# Side-chain swaps in a nanobody against a mimivirus BTB domain

The starting design was a 115-residue nanobody modelled against the BTB domain of the putative BTB/POZ domain-containing protein R765 from Acanthamoeba polyphaga mimivirus. No binding was measured here; all structures and outcomes are predictions.

Target sequence: TNIQLVIKDDSNSITLNVNRDTLCSKIDYFNKMFNNFAESTKEIVSIYVLNAQIVRDLIDSKIYDREITAD

Starting nanobody: QVQLQESGGGLVQAGGSLRLSCAASGSNLGVYLMTWYRQAPGKQREWVATMSSNGGTRYASSVEGRFTLSRDNAKNTVYLQMNSLKPEDTAVYYCNLDDLLGSYWGQGTQVTVSS

This is the structural model for those sequences.
């Protein structure tokens, strides 16, 4: 099941369409969040971070198993 | 690397109160879940309560109404206020943190509630 993951900081908001099962399998935070909180039923999930682009890049790296470097 | 240190455990009489602390050191990305578990001798580890970095909280039914999570973001610390303590609350209490990088555990703090 795909969800919208909205990554927010003070200045920016970045939205990713991601597979929920993939997030859970690759990132322990999402595994526990979806198992313990009402966010498990939502189509849109928001997180507030210090730097949205850095967190987006980190999530992309973990989901797609690639280094955080330019192509 | 995130390191967790529990504190605030001890011996208290039934009906009393204790406040547990779980202090995190090391950087994280501001997104986390902080969970308290407990384990009594001869029993399986039991979920107690979870706080998200957004402030959401959830409690096990056995402690709801008696235990309250709070936090001090400046100290990177989550607290578990335990009121109306019962002998069945006796256990080693562990804190656990999940962030975007990993899952981390403290070594536990003993809570003993005498009748």
């Amino acid at each position: 099941t795909n969800i919208q993951l909205v990554i927010k900081d003070d200045s920016n908001s970045i939205t990713l369409n991601v597979n929920r099962d993939t997030l859970c399998s690759k990132i322990d935070y999402f595994n526990k969040m979806f198992n313990n909180f009402a966010e498990s039923t939502k189509e849109i999930v928001s997180i507030y971070v210090l730097n949205a682009q850095i967190v987006r890049d980190l999530i992309d790296s973990k989901i797609y198993d690639r280094e955080i470097t330019a192509d | 690397q995130v390191q967790l240190q529990e504190s605030g455990g001890g011996l208290v009489q039934a009906g009393g109160s204790l406040r547990l602390s779980c202090a995190a050191s090391g950087s994280n990305l501001g997104v986390y879940l902080m969970t308290w578990y407990r384990q009594a001798p001869g029993k399986q580890r039991e979920w107690v309560a979870t706080m998200s970095s957004n402030g959401g909280t959830r409690y096990a039914s056995s402690v709801e109404g008696r235990f309250t999570l709070s936090r001090d973001n400046a100290k990177n610390t989550v607290y578990l206020q335990m009121n109306s303590l019962k002998p069945e609350d006796t256990a080693v209490y562990y804190c656990n943190l999940d962030d975007l990088l990993g899952s981390y555990w403290g070594q536990g703090t003993q809570v003993t509630v005498s009748s």

Numbering is sequential along each chain. All three binder CDRs met the target. In CDR1, V31 lay against target Y29, I47 and V49, and L33 against target Y29, K32, M33 and F37. In CDR2, T50, S52 and R58 gathered around the target's loop residue F37, with R58 also hydrogen-bonding to the backbone of target N36. In CDR3, N96 hydrogen-bonded to target K32, and D98 formed a salt bridge with that lysine while sitting near the like-charged target D28. Binder L100 and L101 both met target L58, and L100 also reached target Y29 and F30.

Each variant was made from the best design so far, called the parent, and compared with it. All swaps were in the binder.

## T57R

The T57R variant was predicted to bind about as well as the parent, which was retained. Threonine and arginine at this CDR2 position both only grazed target F37, so the added charge found no partner. Binder L100 picked up target V55 without evident benefit.

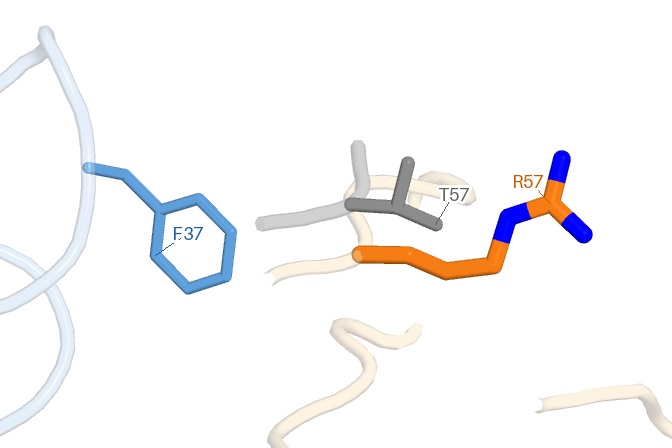
Binder T57R beside target F37, with the old side chain gray, the new one orange and target residues blue. Dashes in these pictures mark polar contacts in a single prediction; some don't hold up in repeat predictions, and the text doesn't count them.

## G30L and R58F

Together, G30L and R58F reduced predicted binding, and the variant could not be placed confidently. Binder G30 in CDR1 had only brushed target Y48. Phenylalanine cannot donate the hydrogen bond that binder R58 gave to target N36, a possible cost, although leucine might also have strained CDR1.

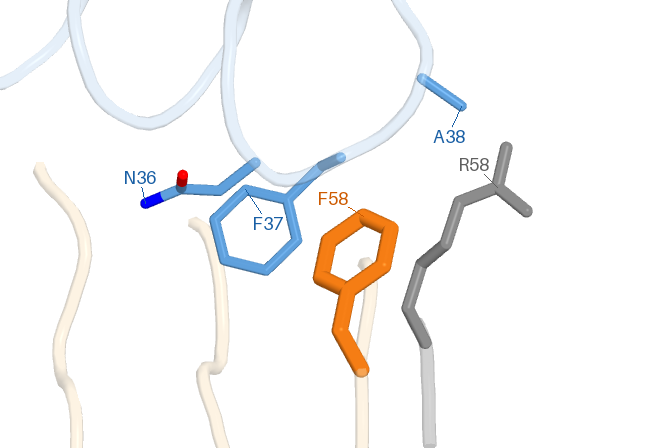
Binder R58F with target N36, F37 and A38.

## T57Y and L101W

Against the target, the T57Y/L101W form performed on a par with the parent in the model and was not kept. Binder Y57 remained marginal to target F37. In CDR3, W101 preserved the contact with target L58 and added a backbone hydrogen bond to target K62, while binder L100 traded target F30 for V55. The larger rings appeared to be tolerated.

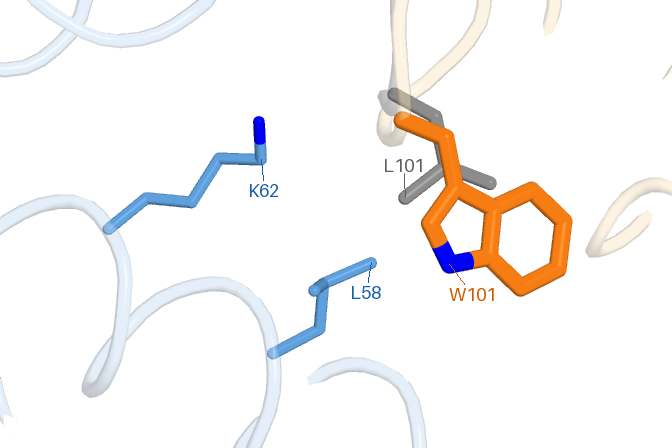
Binder L101W with target L58 and K62.

## L33P and D98G

The predicted consequence of L33P with D98G was a large loss, with no reliable pose. Proline replaced a leucine seated among target Y29, K32, M33 and F37, and glycine removed the charge that had paired with K32. Either could have contributed, as could their effects on backbone shape.

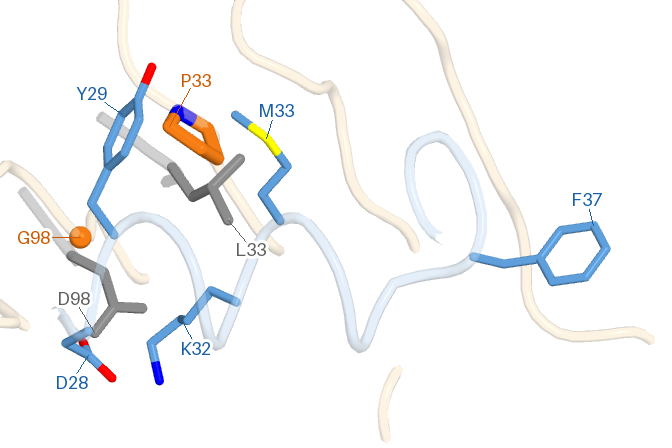
Binder L33P and D98G with target D28, Y29, K32, M33 and F37.

## L100Y

The L100Y variant was a weaker predicted binder than the parent, and its position on the target was uncertain. The CDR3 leucine had nestled against target Y29, F30 and L58. A rigid ring tipped with a hydroxyl probably suited this hydrophobic patch less well.

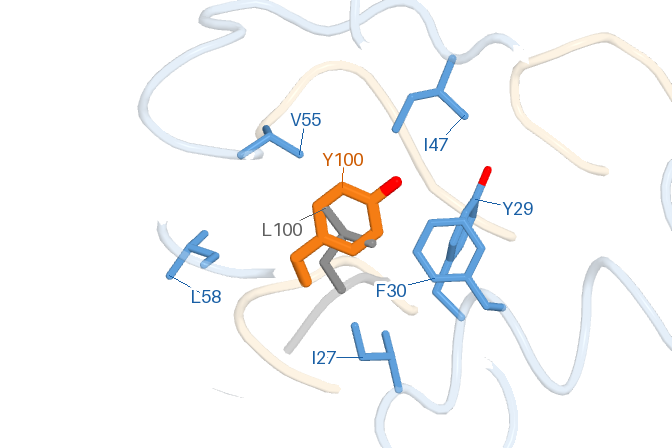
Binder L100Y among target I27, Y29, F30, I47, V55 and L58.

## V31H and Y32A

Combining V31H and Y32A sharply reduced predicted binding and left no dependable pose. Histidine put a polar ring where binder V31 had met target Y29, I47 and V49. Binder Y32 had scarcely reached target Y29, but may have supported CDR1 itself.

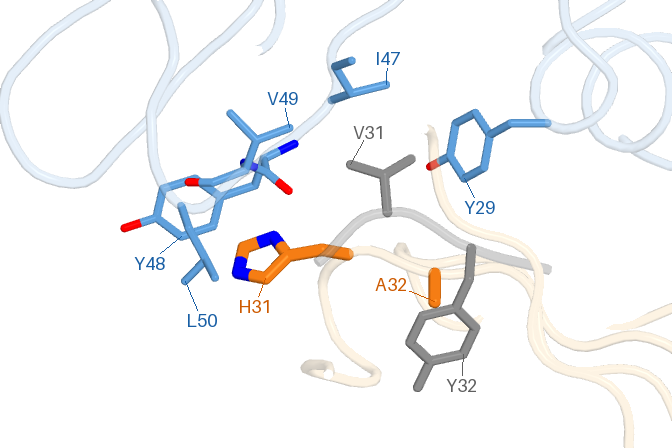
Binder V31H and Y32A near target Y29, I47, Y48, V49 and L50.

## L33F and G102R

The L33F/G102R form performed worse than the parent in the model and did not settle into a clear pose. Phenylalanine may have crowded the space beside target Y29 and M33. Binder G102 had no steady target contact, though replacing it could have altered CDR3.

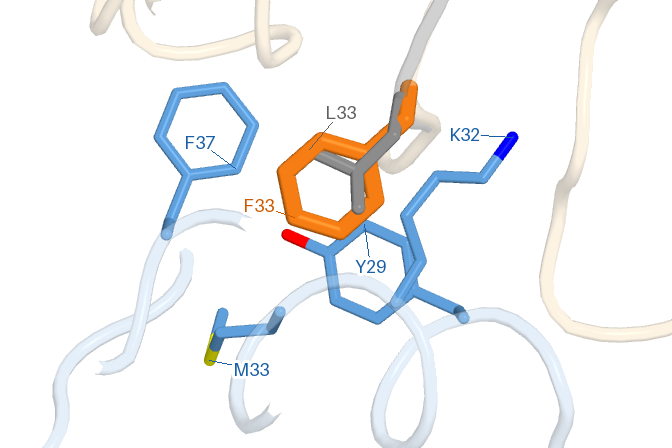
Binder L33F with target Y29, K32, M33 and F37.

## R58K

R58K made essentially no predicted difference to complex formation, so the starting design remained the parent. Lysine kept the hydrogen bond to the backbone of target N36 and rested on that residue instead of F37; binder L100 again reached target V55. Either long, positive donor seemed adequate in this setting.

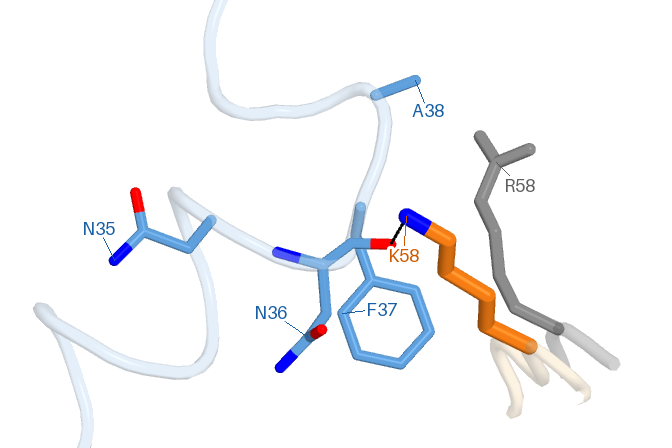
Binder R58K with target N35, N36, F37 and A38.

## S52Q and N54R

The S52Q/N54R variant was a stronger predicted binder and became the parent. In CDR2, Q52 maintained serine's contact with target F37. Binder N54 had only skimmed target S46 and Y48, whereas R54 lay against Y48, and binder L100 gained target V55. Arginine's long chain and flat, charged tip suit an aromatic ring, which offers a plausible explanation, but neither swap was tested alone.

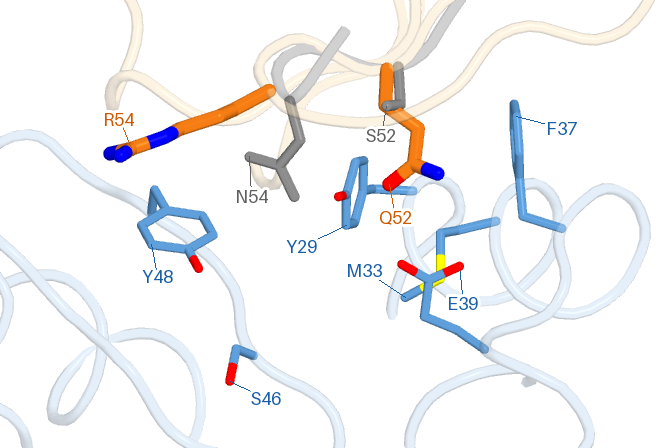
Binder S52Q and N54R with target Y29, M33, F37, E39, S46 and Y48.

## D98E

D98E improved predicted binding and was carried forward. Glutamate kept the salt bridge to target K32 and added packing against target D28 and Y29, presumably through its extra methylene. The gain came although D28's like charge remained close and binder N96 lost its hydrogen bond to target K32.

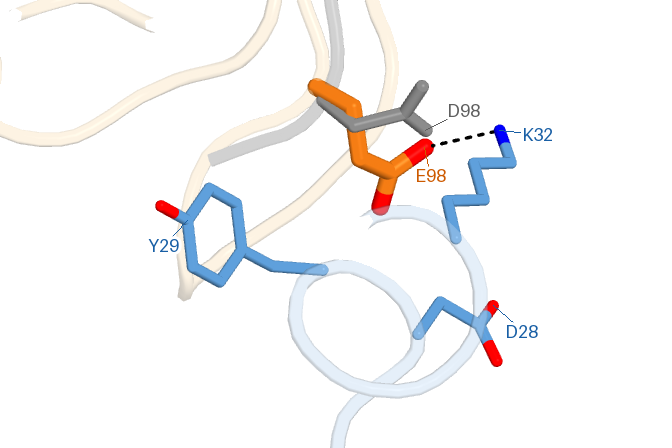
Binder D98E with target D28, Y29 and K32.

## G30D and L33P

The G30D/L33P form performed far worse than the parent in the model, and its placement was unresolved. Aspartate brought charge to the fringe of target Y48, V49 and L50, while proline again displaced the leucine covering target Y29, K32 and M33. Both L33P variants suffered heavily, which casts suspicion on proline without isolating it.

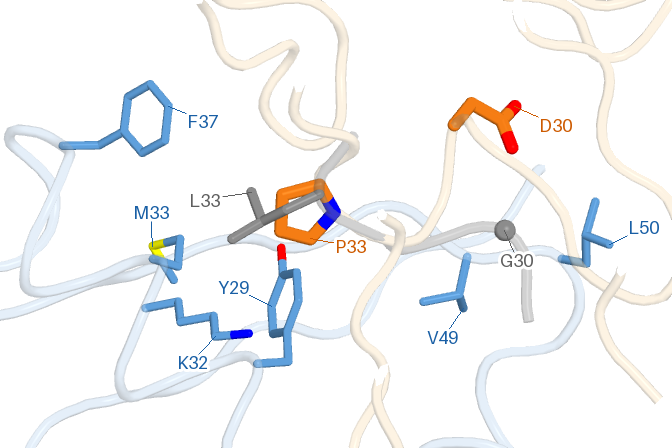
Binder L33P and G30D, laid onto the parent's pose, with target Y29, K32, M33, F37, V49 and L50.

## R54T and R58K

For R54T with R58K, the computed result was a large loss in binding. Binder K58 preserved arginine's contacts with target N36 and F37, but the short T54 hardly reached target Y48. Since R58K had been neutral in the earlier parent, losing the arginine at binder position 54 was the likelier cause.

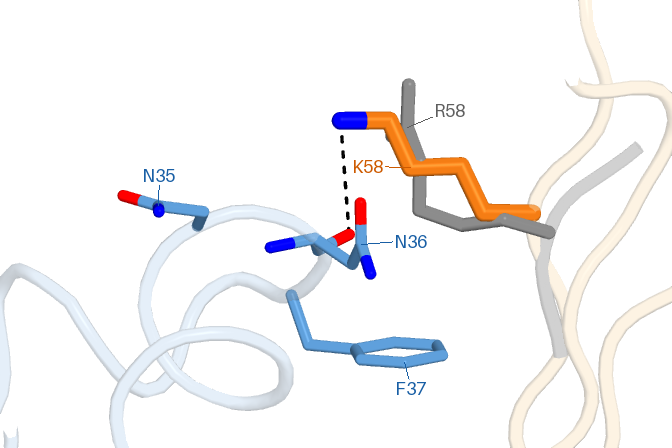
Binder R58K with target N35, N36 and F37.

## N96F

The N96F variant was predicted to bind more weakly than the parent. Both side chains at this CDR3 position made only glancing contact with target K32, and binder E98 lost its packing on target Y29. The bulky ring may have disturbed its neighbours while offering the lysine no conventional hydrogen bond.

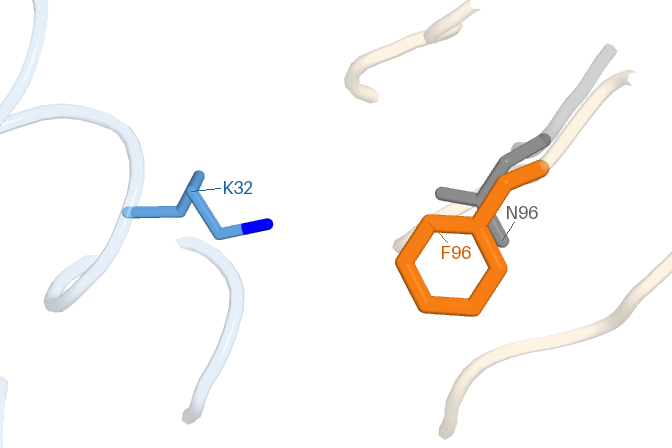
Binder N96F beside target K32.

## D99V

D99V greatly reduced predicted binding, and no convincing pose emerged. Binder D99 had merely brushed target Y29, so direct contacts did not explain the loss. A role in shaping CDR3 was possible.

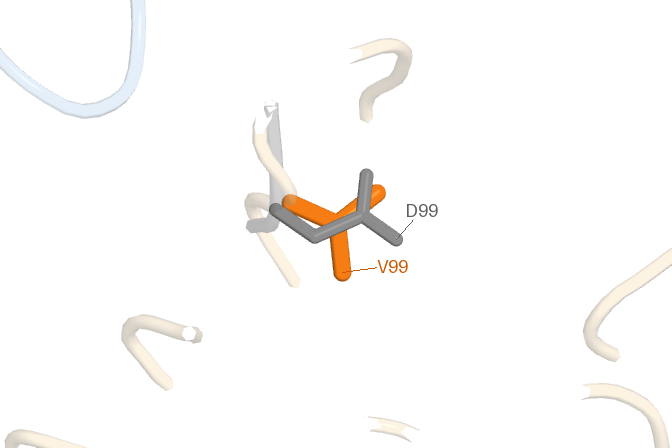
Binder D99V, with no target residue close enough to be drawn.

## Y32F and G56Y

In the model, the Y32F/G56Y form fared far worse than the parent. Binder positions 32 and 56 stayed peripheral to target Y29 and F37, respectively, and binder L33 even regained target F37. These contacts left the decline unexplained; the lost hydroxyl or glycine may have mattered within the nanobody.

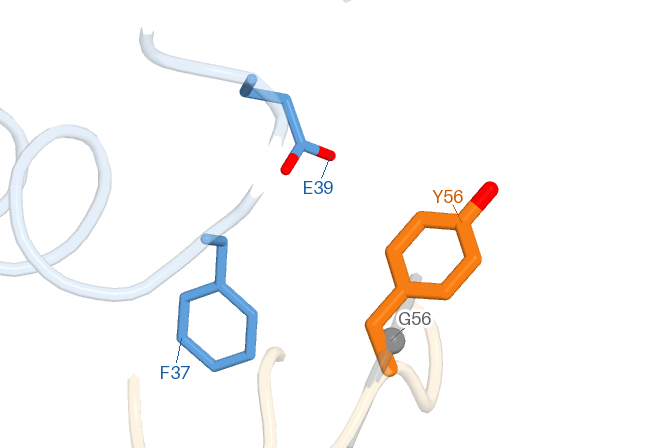
Binder G56Y near target F37 and E39.

## V31D

The expected effect of V31D on complex formation was a large loss. Aspartate gave up valine's packing on target Y29, I47 and V49, instead lying against target Y48 and hydrogen-bonding to its backbone. Binder Q52 and N96 gained hydrogen bonds to target E39 and K32, respectively, while binder L100 lost target L58. The new polar bonds apparently could not repay the lost hydrophobic contact.

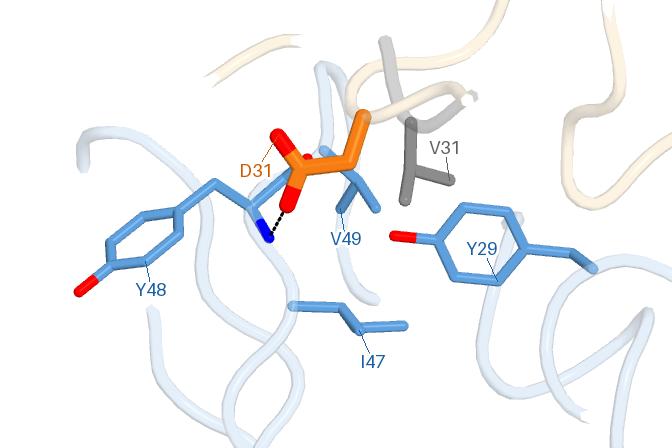
Binder V31D with target Y29, I47, Y48 and V49.

## N28K and T50I

The N28K/T50I variant was predicted to bind more strongly and replaced the parent. Binder position 28 in CDR1 still only grazed target L50. In CDR2, I50 extended threonine's contact with target F37 to K32 and N36, and binder T35, Y37 and N96 all gained hydrogen bonds to target K32.

Binder E98 lost its salt bridge, and binder R58 lost both its packing on target F37 and its bond to the N36 backbone. Isoleucine may have helped seat the target lysine among neutral partners, although a contribution from N28K could not be excluded.

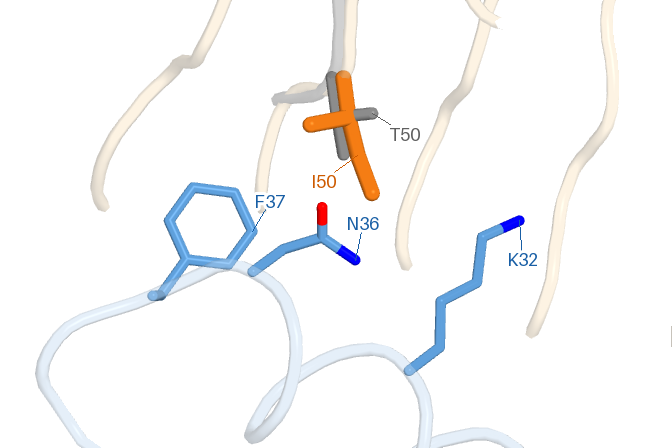
Binder T50I with target K32, N36 and F37.

## Y32D and L100F

Pairing Y32D with L100F reduced predicted binding. Binder F100 kept target Y29, F30 and I59 and added I27, I47 and V55, but lost L58. Binder D32, like tyrosine, hardly met target Y29. Broader contact did not rescue the pair, and either the ring's fit or the new CDR1 charge could have been responsible.

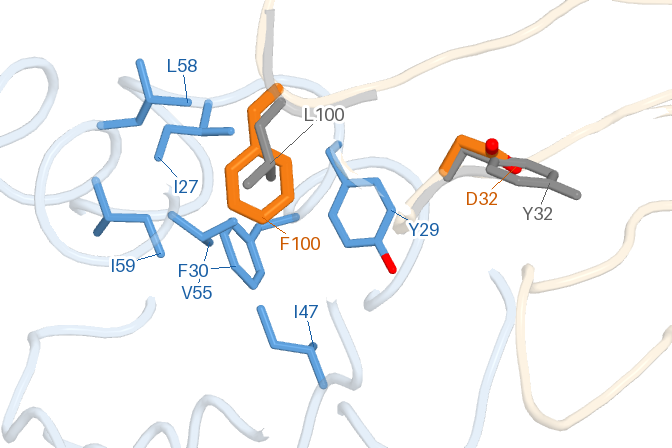
Binder L100F and Y32D with target I27, Y29, F30, I47, V55, L58 and I59.

## G30V and D99I

The G30V/D99I form was modelled to perform far worse than the parent. Binder V30 gained packing on target V49 and L50, I99 stayed marginal to target Y29, and binder E98 recovered its salt bridge. However, binder L29 lost its backbone hydrogen bond to target L50, and binder R54 and L100 lost target Y48 and L58, respectively. As with D99V, a branched hydrophobic residue at binder position 99 accompanied a steep decline, though G30V may have shared the blame.

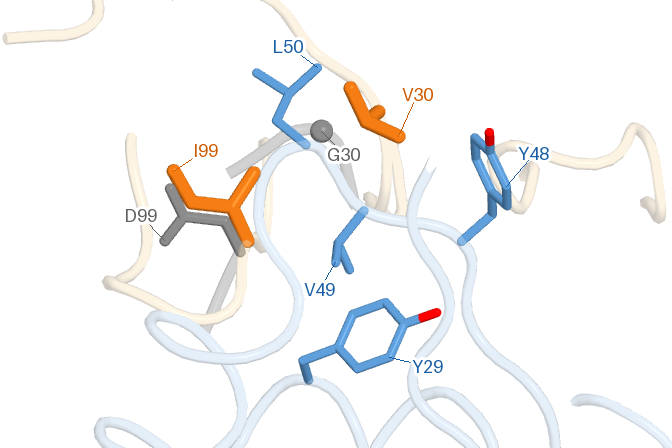
Binder G30V and D99I with target Y29, Y48, V49 and L50.

## The final design and the target's preferences

The best design carried N28K, T50I, S52Q, N54R and D98E. It was predicted to bind far better than the start, with a confidently modelled interface.

Final nanobody: QVQLQESGGGLVQAGGSLRLSCAASGSKLGVYLMTWYRQAPGKQREWVAIMQSRGGTRYASSVEGRFTLSRDNAKNTVYLQMNSLKPEDTAVYYCNLEDLLGSYWGQGTQVTVSS

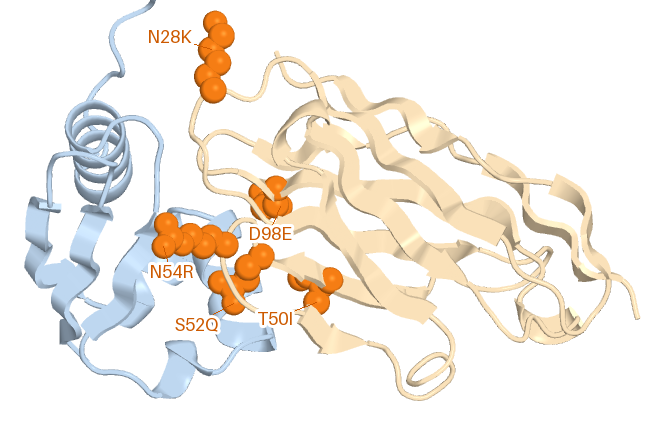
The whole final complex, with the target pale blue, the binder pale orange and side chains that differ from the start as orange spheres.

The predictions favored aliphatic side chains at binder V31, L33 and L100, surrounding target Y29 and reaching V49, M33, F30, L58 and I59. Target K32 was best accommodated by packing from binder L33 and I50 and hydrogen bonds from binder T35, N96 and framework Y37. Glutamate was preferred to aspartate at binder position 98, though its salt bridge did not persist. Around this core, the favored arrangement placed binder I50 and Q52 on target F37, binder R54 on target Y48, a long donor at binder position 58 on target N36, and the backbone of binder L29 against that of target L50.

Within the binder, the predictions argued against aspartate at 31, tyrosine at 100, phenylalanine at 96 and valine at 99. Evidence from paired swaps also discouraged shortening R54 or replacing G30, Y32, L33 or G56. Positions 57 and 101 accepted larger side chains without predicted gain. Extra contacts alone were a poor guide, and the favored designs added them while preserving the hydrophobic core.